The starting design is a nanobody that sits against a helix of a bacterial molybdenum-binding transcriptional regulator and reaches over to the neighbouring strands. All structures and changes in binding described here come from computation, not experiment.

Target: MSKASSKTAQLKPRFRITLHGEIALGPGKVDLLEAIGRTGSISAAAREIGLSYRRAWGMVDTMNQCFKSPLVARSKGGAGGGGAELTVLGQGVIDRYRTMETKALKTVQAEWKSLSKHLNTK

Starting design: QVQLQESGGGLVQAGDSLRLSCAASGRTDSILFMGWFRQAPGKEREFVAGIFSFGGITHYADFVKGRFTISRDNVKNTVYLQMNSLKPEDTAVYYCAAAGPDSLSIYTGRNGYWGQGTQVTVSS

Modelled complex:
């Protein structure tokens, strides 16, 4: 539902990939991956996107278990002797997910425009 | 095991263009990402551009500013770096790198495969 803010209405695809009852990848998890890429740290990434460290760590653990290779690895030289960084697969997953969002939006643009005329943007 | 062979380097003048090629051979089915790094004398190696084998998604360093374009021929397992509007600051050895899914960070090339490098020299 649109909030009473000055922002225009937006359509946001929220794809969730599920595997054996787990959410292997979703919007929050991709946001976390991107933040890890920017910050080099799970704790800094969590702060940037408003998650507790414990929750962010659990999300990384779930993703690393759901994919055949890790998406996030510990890196040398971070705070306390180690940090975190995206693997090559981790970056590829982000890129593919964001491409899926873009393609979905393009595909449904006409339907979105028709629906959006009825939104109360005041 | 993956072998990488660069070609296309040389001496050019500022404003000129060059096209670098990198051919991959061996166990190329393990490659997820290929790209270019460069190293000028006395400086650390830095990421220039890279491309994923699936979907053709590209990444560029900020200093490229649209001057370089990376592309891939999946049939030949070859990536190309088209370098336009070359500047003396682009003078470096350019290295091709290839990485599998477990390699760390596309921006460092750690745990990836590396070519021997090709010299690019841009005179004013």
């Amino acid at each position: 539902m649109s909030k009473a803010s000055s922002k225009t209405a937006q359509l946001k695809p929220r794809f969730r990939i599920t595997l054996h009852g787990e959410i292997a990848l979703g919007p929050g998890k991709v946001d976390l991956l991107e933040a890890i890429g920017r910050t080099g740290s799970i704790s800094a990434a969590a702060r940037e996107i408003g998650l507790s460290y414990r929750r962010a760590w659990g999300m990384v653990d779930t993703m690393n278990q759901c994919f055949k290779s890790p998406l996030v690895a510990r890196s040398k030289g971070g705070a306390g002797g180690g940090g975190a960084e995206l693997t090559v697969l981790g970056q590829g997953v982000i890129d593919r997910y964001r491409t899926m969002e873009t393609k979905a939006l393009k595909t449904v643009q006409a339907e979105w425009k028709s629906l959006s005329k009825h939104l109360n943007t005041k | 095991q993956v072998q990488l062979q660069e070609s296309g380097g040389g001496l050019v003048q500022a404003g000129d263009s060059l096209r670098l090629s990198c051919a991959a051979s061996g166990r190329t089915d393990s490659i997820l990402f290929m790209g270019w790094f460069r190293q000028a004398p006395g400086k650390e190696r830095e990421f220039v551009a890279g491309i994923f084998s699936f979907g053709g998604i590209t990444h560029y360093a900020d200093f490229v500013k649209g001057r370089f374009t990376i592309s891939r021929d999946n049939v030949k397992n070859t990536v190309y770096l088209q370098m336009n509007s070359l500047k003396p600051e682009d003078t470096a050895v350019y290295y091709c790198a290839a990485a599998g899914p477990d390699s760390l960070s596309i921006y460092t090339g750690r745990n990836g495969y590396w070519g021997q490098g090709t010299q690019v020299t841009v005179s004013s």

Residues are numbered sequentially along each chain, without an antibody numbering scheme. In CDR1, binder L32 rests against target V88 and L89. CDR2 follows the helix: binder F52 covers target V88, Q91 and G92, F54 lies over G92 and R96, and I57 and H59 meet D95. In CDR3, the backbones of binder P101, S103 and S105 hydrogen-bond to those of target L89, V88 and L86, while binder R110 forms a salt bridge with target E85.

Each trial makes substitutions in the template, meaning the best design so far.

## Trial 1: position 104

Is there any binding benefit from L104N?

Prediction: No benefit, no harm. Binder L104, in CDR3, only grazes target A73 and the stretch from E85 to T87. Asparagine settles against E85 and hydrogen-bonds to it, while binder F33 and P101 gain contact with target V88 and S69, respectively. The new bond may simply replace one to water. The template is unchanged.

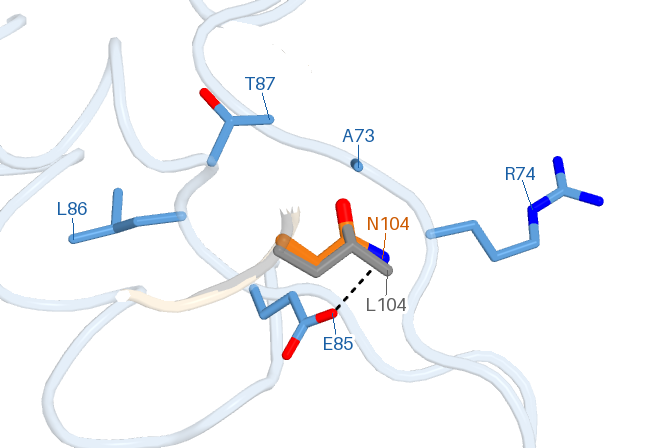
L104N near target A73, R74, E85, L86 and T87, with the old side chain gray, the new one orange and target residues blue. The close-ups each come from a single predicted structure, whose polar contacts are dashed; the text follows the consensus of the predictions, so the two can differ.

## Trial 2: position 33

Does the F33G variant bind more poorly than the template?

Prediction: Yes, far more poorly. Binder F33, in CDR1, only brushes target V88, yet with glycine the complex cannot be modelled with confidence. So light a contact does not explain the loss, but the ring may brace the surrounding binding loops. F33 stays.

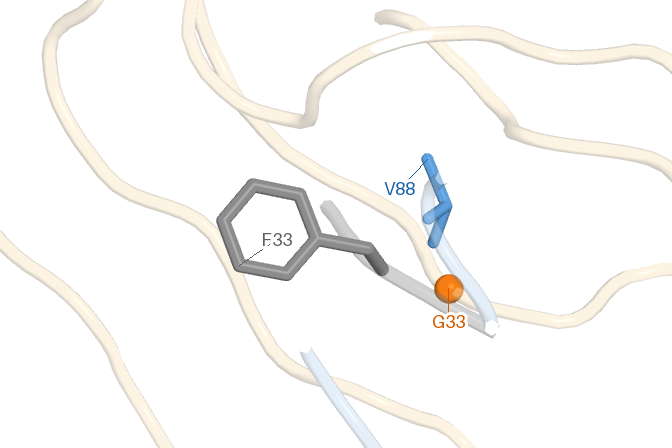
F33G beside target V88.

## Trial 3: position 100

Is G100P likely to strengthen binding?

Prediction: Yes, likely. Neither glycine nor proline at this CDR3 position makes much contact with target V88. The changes appear nearby: binder P101 gains a backbone hydrogen bond with V88, and binder F33 closes against the same residue. Proline restricts the backbone, so it may hold the loop in a shape that fits. G100P enters the template.

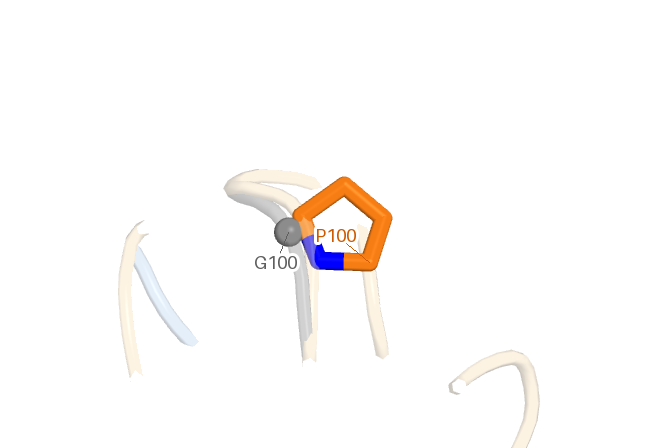
G100P, with no target residue close enough to be drawn.

## Trial 4: positions 54 and 99

If F54E and A99L were made together, would binding suffer?

Prediction: No, binding would improve. In CDR2, glutamate gives up the phenylalanine's contact with target G92 and R96 but keeps a backbone hydrogen bond to R96, whose positive charge should suit an acidic neighbour. In CDR3, leucine reaches target V88, which alanine hardly touches, although binder S103 loses some contact there. Either substitution could account for the gain, and both are carried forward.

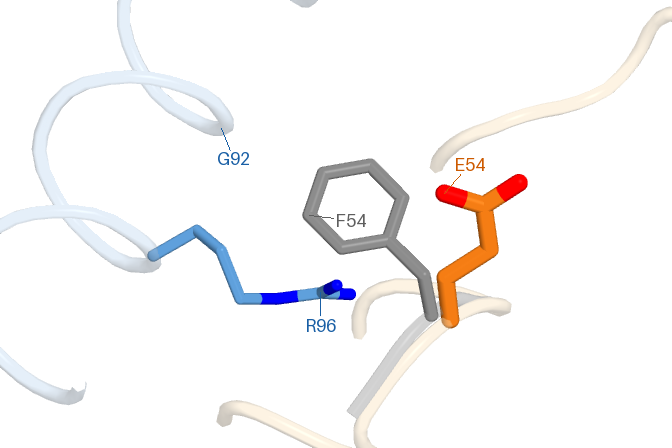
F54E beside target G92 and R96.

## Trial 5: position 103

Does S103I compromise binding relative to the template?

Prediction: No, it matches the template. Isoleucine keeps this CDR3 position's backbone hydrogen bond with target V88 and adds nonpolar contact. Binder L104 also settles against target A73, E85 and T87, while binder R110 loses its salt bridge to E85. The extra contact brings no net gain, and S103 stays.

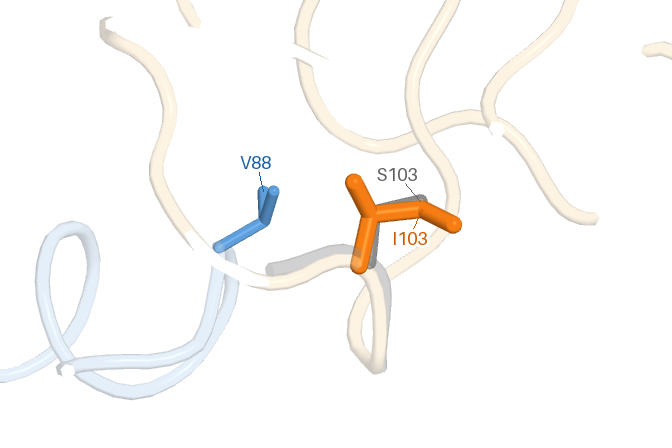
S103I beside target V88.

## Trial 6: position 104

Does L104V offer any binding benefit?

Prediction: Neither benefit nor harm. The shorter valine rests against target E85, which leucine only skims. Binder F52 gains contact with target V88, but binder S105 loses its backbone hydrogen bond to target L86. These shifts may offset each other, and the template keeps L104.

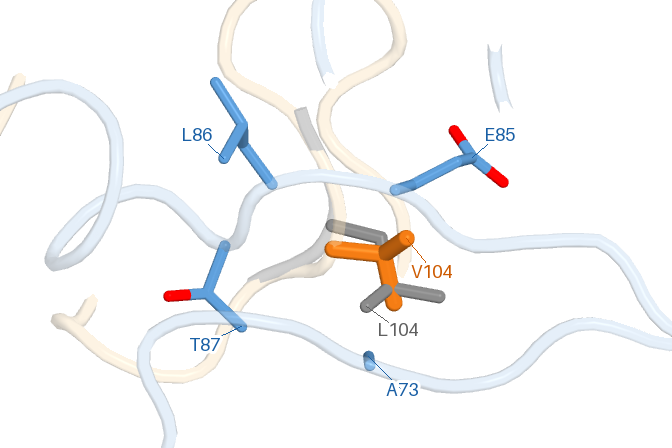
L104V near target A73, E85, L86 and T87.

## Trial 7: positions 52 and 100

Is it true that the variant with F52Y and P100G binds more poorly than the template?

Prediction: Yes, and by a large margin. Binder F52 lies against target Q91 and G92. Tyrosine keeps the G92 contact and hydrogen-bonds to the backbone of target V88 and G92, but no longer rests on Q91. Binder I57 gains contact with target R96.

Glycine at 100 stays marginal to the interface, and the backbone bond from binder P101 to target V88 disappears, reversing the change in trial 3. Losing proline probably contributes, and the hydroxyl may fit poorly against the helix, but their shares cannot be separated. Neither substitution is kept.

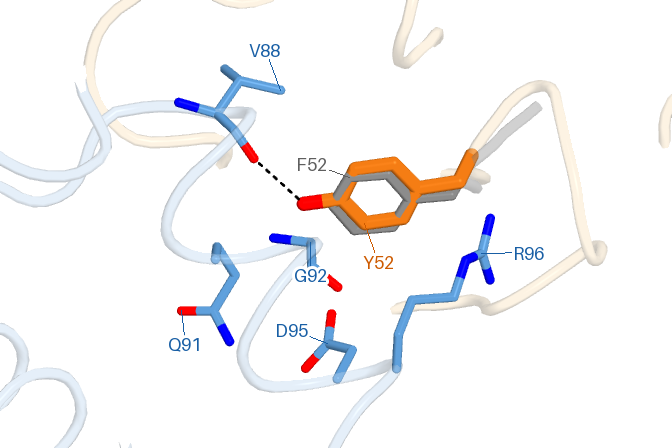
F52Y among target V88, Q91, G92, D95 and R96.

## Trial 8: positions 57 and 101

Are I57L and P101R together likely to strengthen binding?

Prediction: No, they probably weaken it. Leucine at 57 touches target D95 as isoleucine does, and binder H59 gains contact there. Arginine at 101 keeps the backbone bonds to target V88 and L89 and adds contact with S69 and L89. The contacts do not explain the decline; losing proline's rigidity might, though neither substitution is isolated. The template stands.

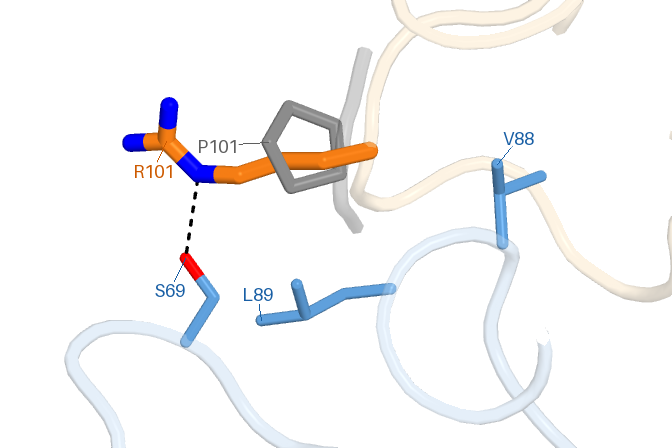
P101R near target S69, V88 and L89.

## Trial 9: position 54

Would binding suffer if E54D were made?

Prediction: No, it would hold steady. Aspartate keeps the backbone hydrogen bond to target R96 and adds a salt bridge with it. Either acid appears to suit this basic residue, and an exposed ion pair may add little because water competes for both charges. E54 stays.

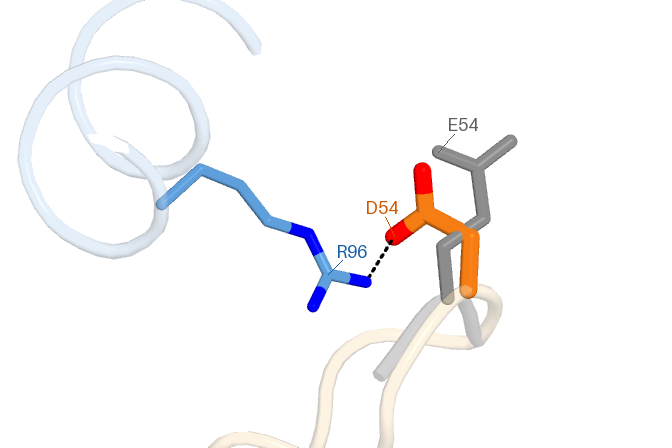
E54D beside target R96.

## Trial 10: position 101

Does P101H compromise binding?

Prediction: Yes, it does. Histidine preserves the backbone bonds to target V88 and L89, and both touches and hydrogen-bonds to target S69. Binder F52 also gains contact with V88. As in trial 8, a design without P101 fares worse despite added contacts, which suggests that proline's value lies in shaping CDR3. P101 stays.

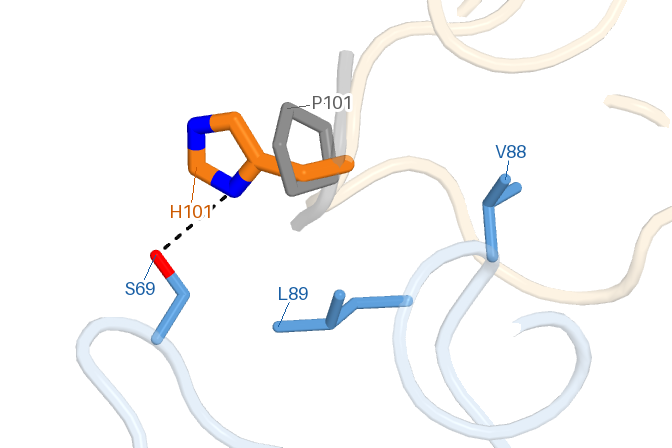
P101H near target S69, V88 and L89.

## Trial 11: positions 52 and 104

Is there any binding benefit from F52L with L104D?

Prediction: None; the pair is a large liability. Leucine at 52 keeps contact with target G92 but trades Q91 for D95. Aspartate at 104 only grazes the target, as leucine does, but brings a negative charge near target E85. A salt bridge from binder E54 to target R96 and contact between binder S103 and target V88 do not compensate.

Charge repulsion could be responsible, as could losing a flat ring over G92, where the absence of a side chain leaves the helix open. Both substitutions are dropped.

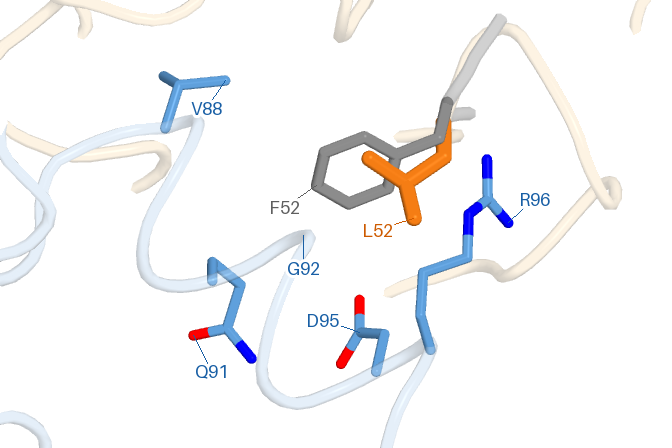
F52L among target V88, Q91, G92, D95 and R96.

## Trial 12: position 110

Does the R110K variant bind more poorly than the template?

Prediction: No, binding is comparable. Arginine in CDR3 forms a salt bridge with target E85, whereas lysine keeps the positive charge but finds no lasting partner. The bridge itself therefore seems dispensable. The template retains R110.

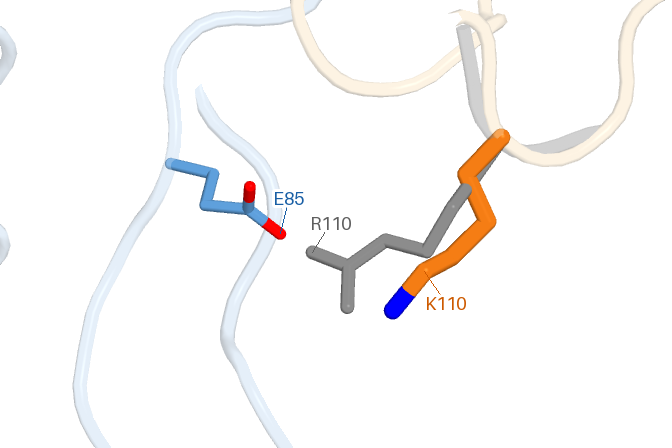
R110K near target E85.

## Trial 13: position 110

Is R110D likely to strengthen binding?

Prediction: No, it probably weakens it. Aspartate exchanges the salt bridge with target E85 for one with target K76. Since lysine loses the original bridge at no apparent cost, the likelier problem is reversing the charge near the acidic E85. R110 stays.

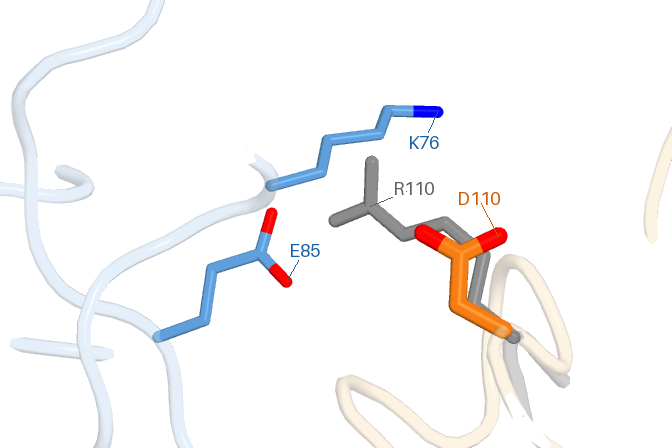
R110D near target K76 and E85.

## Trial 14: positions 57 and 104

If I57S and L104V were both made, would binding suffer?

Prediction: No, it would improve. Serine in CDR2 keeps the isoleucine's contact with target D95 and adds a hydrogen bond, giving the carboxylate a polar partner. Valine rests against target A73 and E85, which leucine only brushes. Binder F52 gains contact with target V88, and binder E54 forms a salt bridge with target R96.

L104V alone is neutral on the same template in trial 6, so the gain points to I57S, possibly in cooperation with valine. Both enter the template.

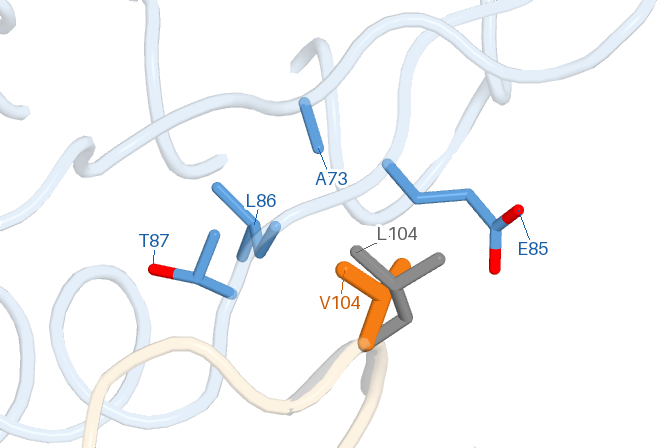
L104V near target A73, E85, L86 and T87.

## Trial 15: positions 55 and 107

Do G55R and Y107D together compromise binding?

Prediction: Yes, they do. Arginine at 55, in CDR2, makes as little contact with target R96 as glycine does, but puts like charges close together. Aspartate at 107, in CDR3, loses tyrosine's light touch on target Q91. The salt bridge from binder E54 to R96 disappears, as does the contact of binder I106 with Q91. Either substitution could be responsible, and neither is kept.

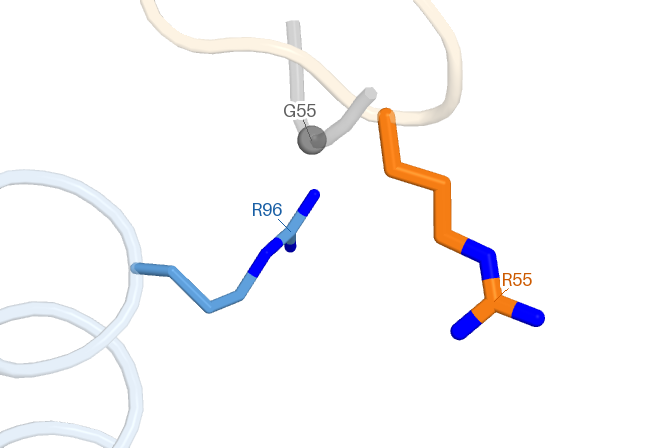
G55R near target R96.

## What this target wants

The best design comes from trial 14 and carries F54E, I57S, A99L, G100P and L104V. It is predicted to bind far better than the start, and its interface is modelled with confidence.

Final design: QVQLQESGGGLVQAGDSLRLSCAASGRTDSILFMGWFRQAPGKEREFVAGIFSEGGSTHYADFVKGRFTISRDNVKNTVYLQMNSLKPEDTAVYYCAALPPDSVSIYTGRNGYWGQGTQVTVSS

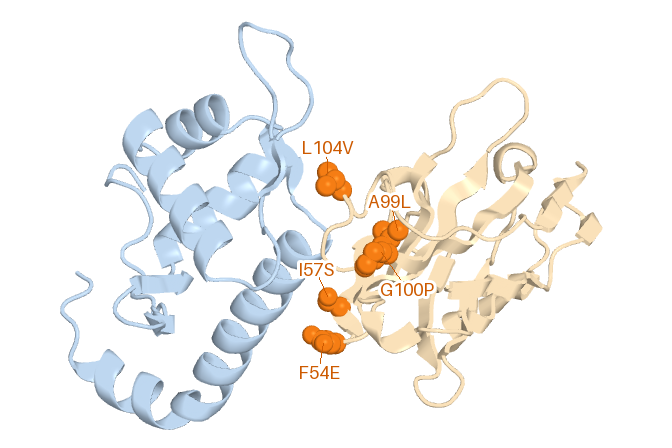
The final complex, with the target pale blue, the binder pale orange and side chains that differ from the start shown as orange spheres.

The predictions favor nonpolar side chains around target V88, supplied by binder L32, F52, L99 and I106. They also favor prolines at binder 100 and 101, which probably shape CDR3 for backbone hydrogen bonds with target V88 and L89. Binder F33 appears important despite its light contact. Phenylalanine is the safest choice at 52, although its replacements are tried only alongside other substitutions.

Farther along the helix, the predictions favor polar partners: serine at binder 57 and histidine at 59 for target D95, and either acid at 54 for target R96. Binder 103 tolerates serine or isoleucine, 104 leucine, valine or asparagine, and 110 arginine or lysine.

The predictions argue against stripping the ring from binder 33, giving up either proline, or placing an acid at 110. Less certainly, they discourage an acid at binder 104, near target E85, and a positive charge at binder 55, near target R96.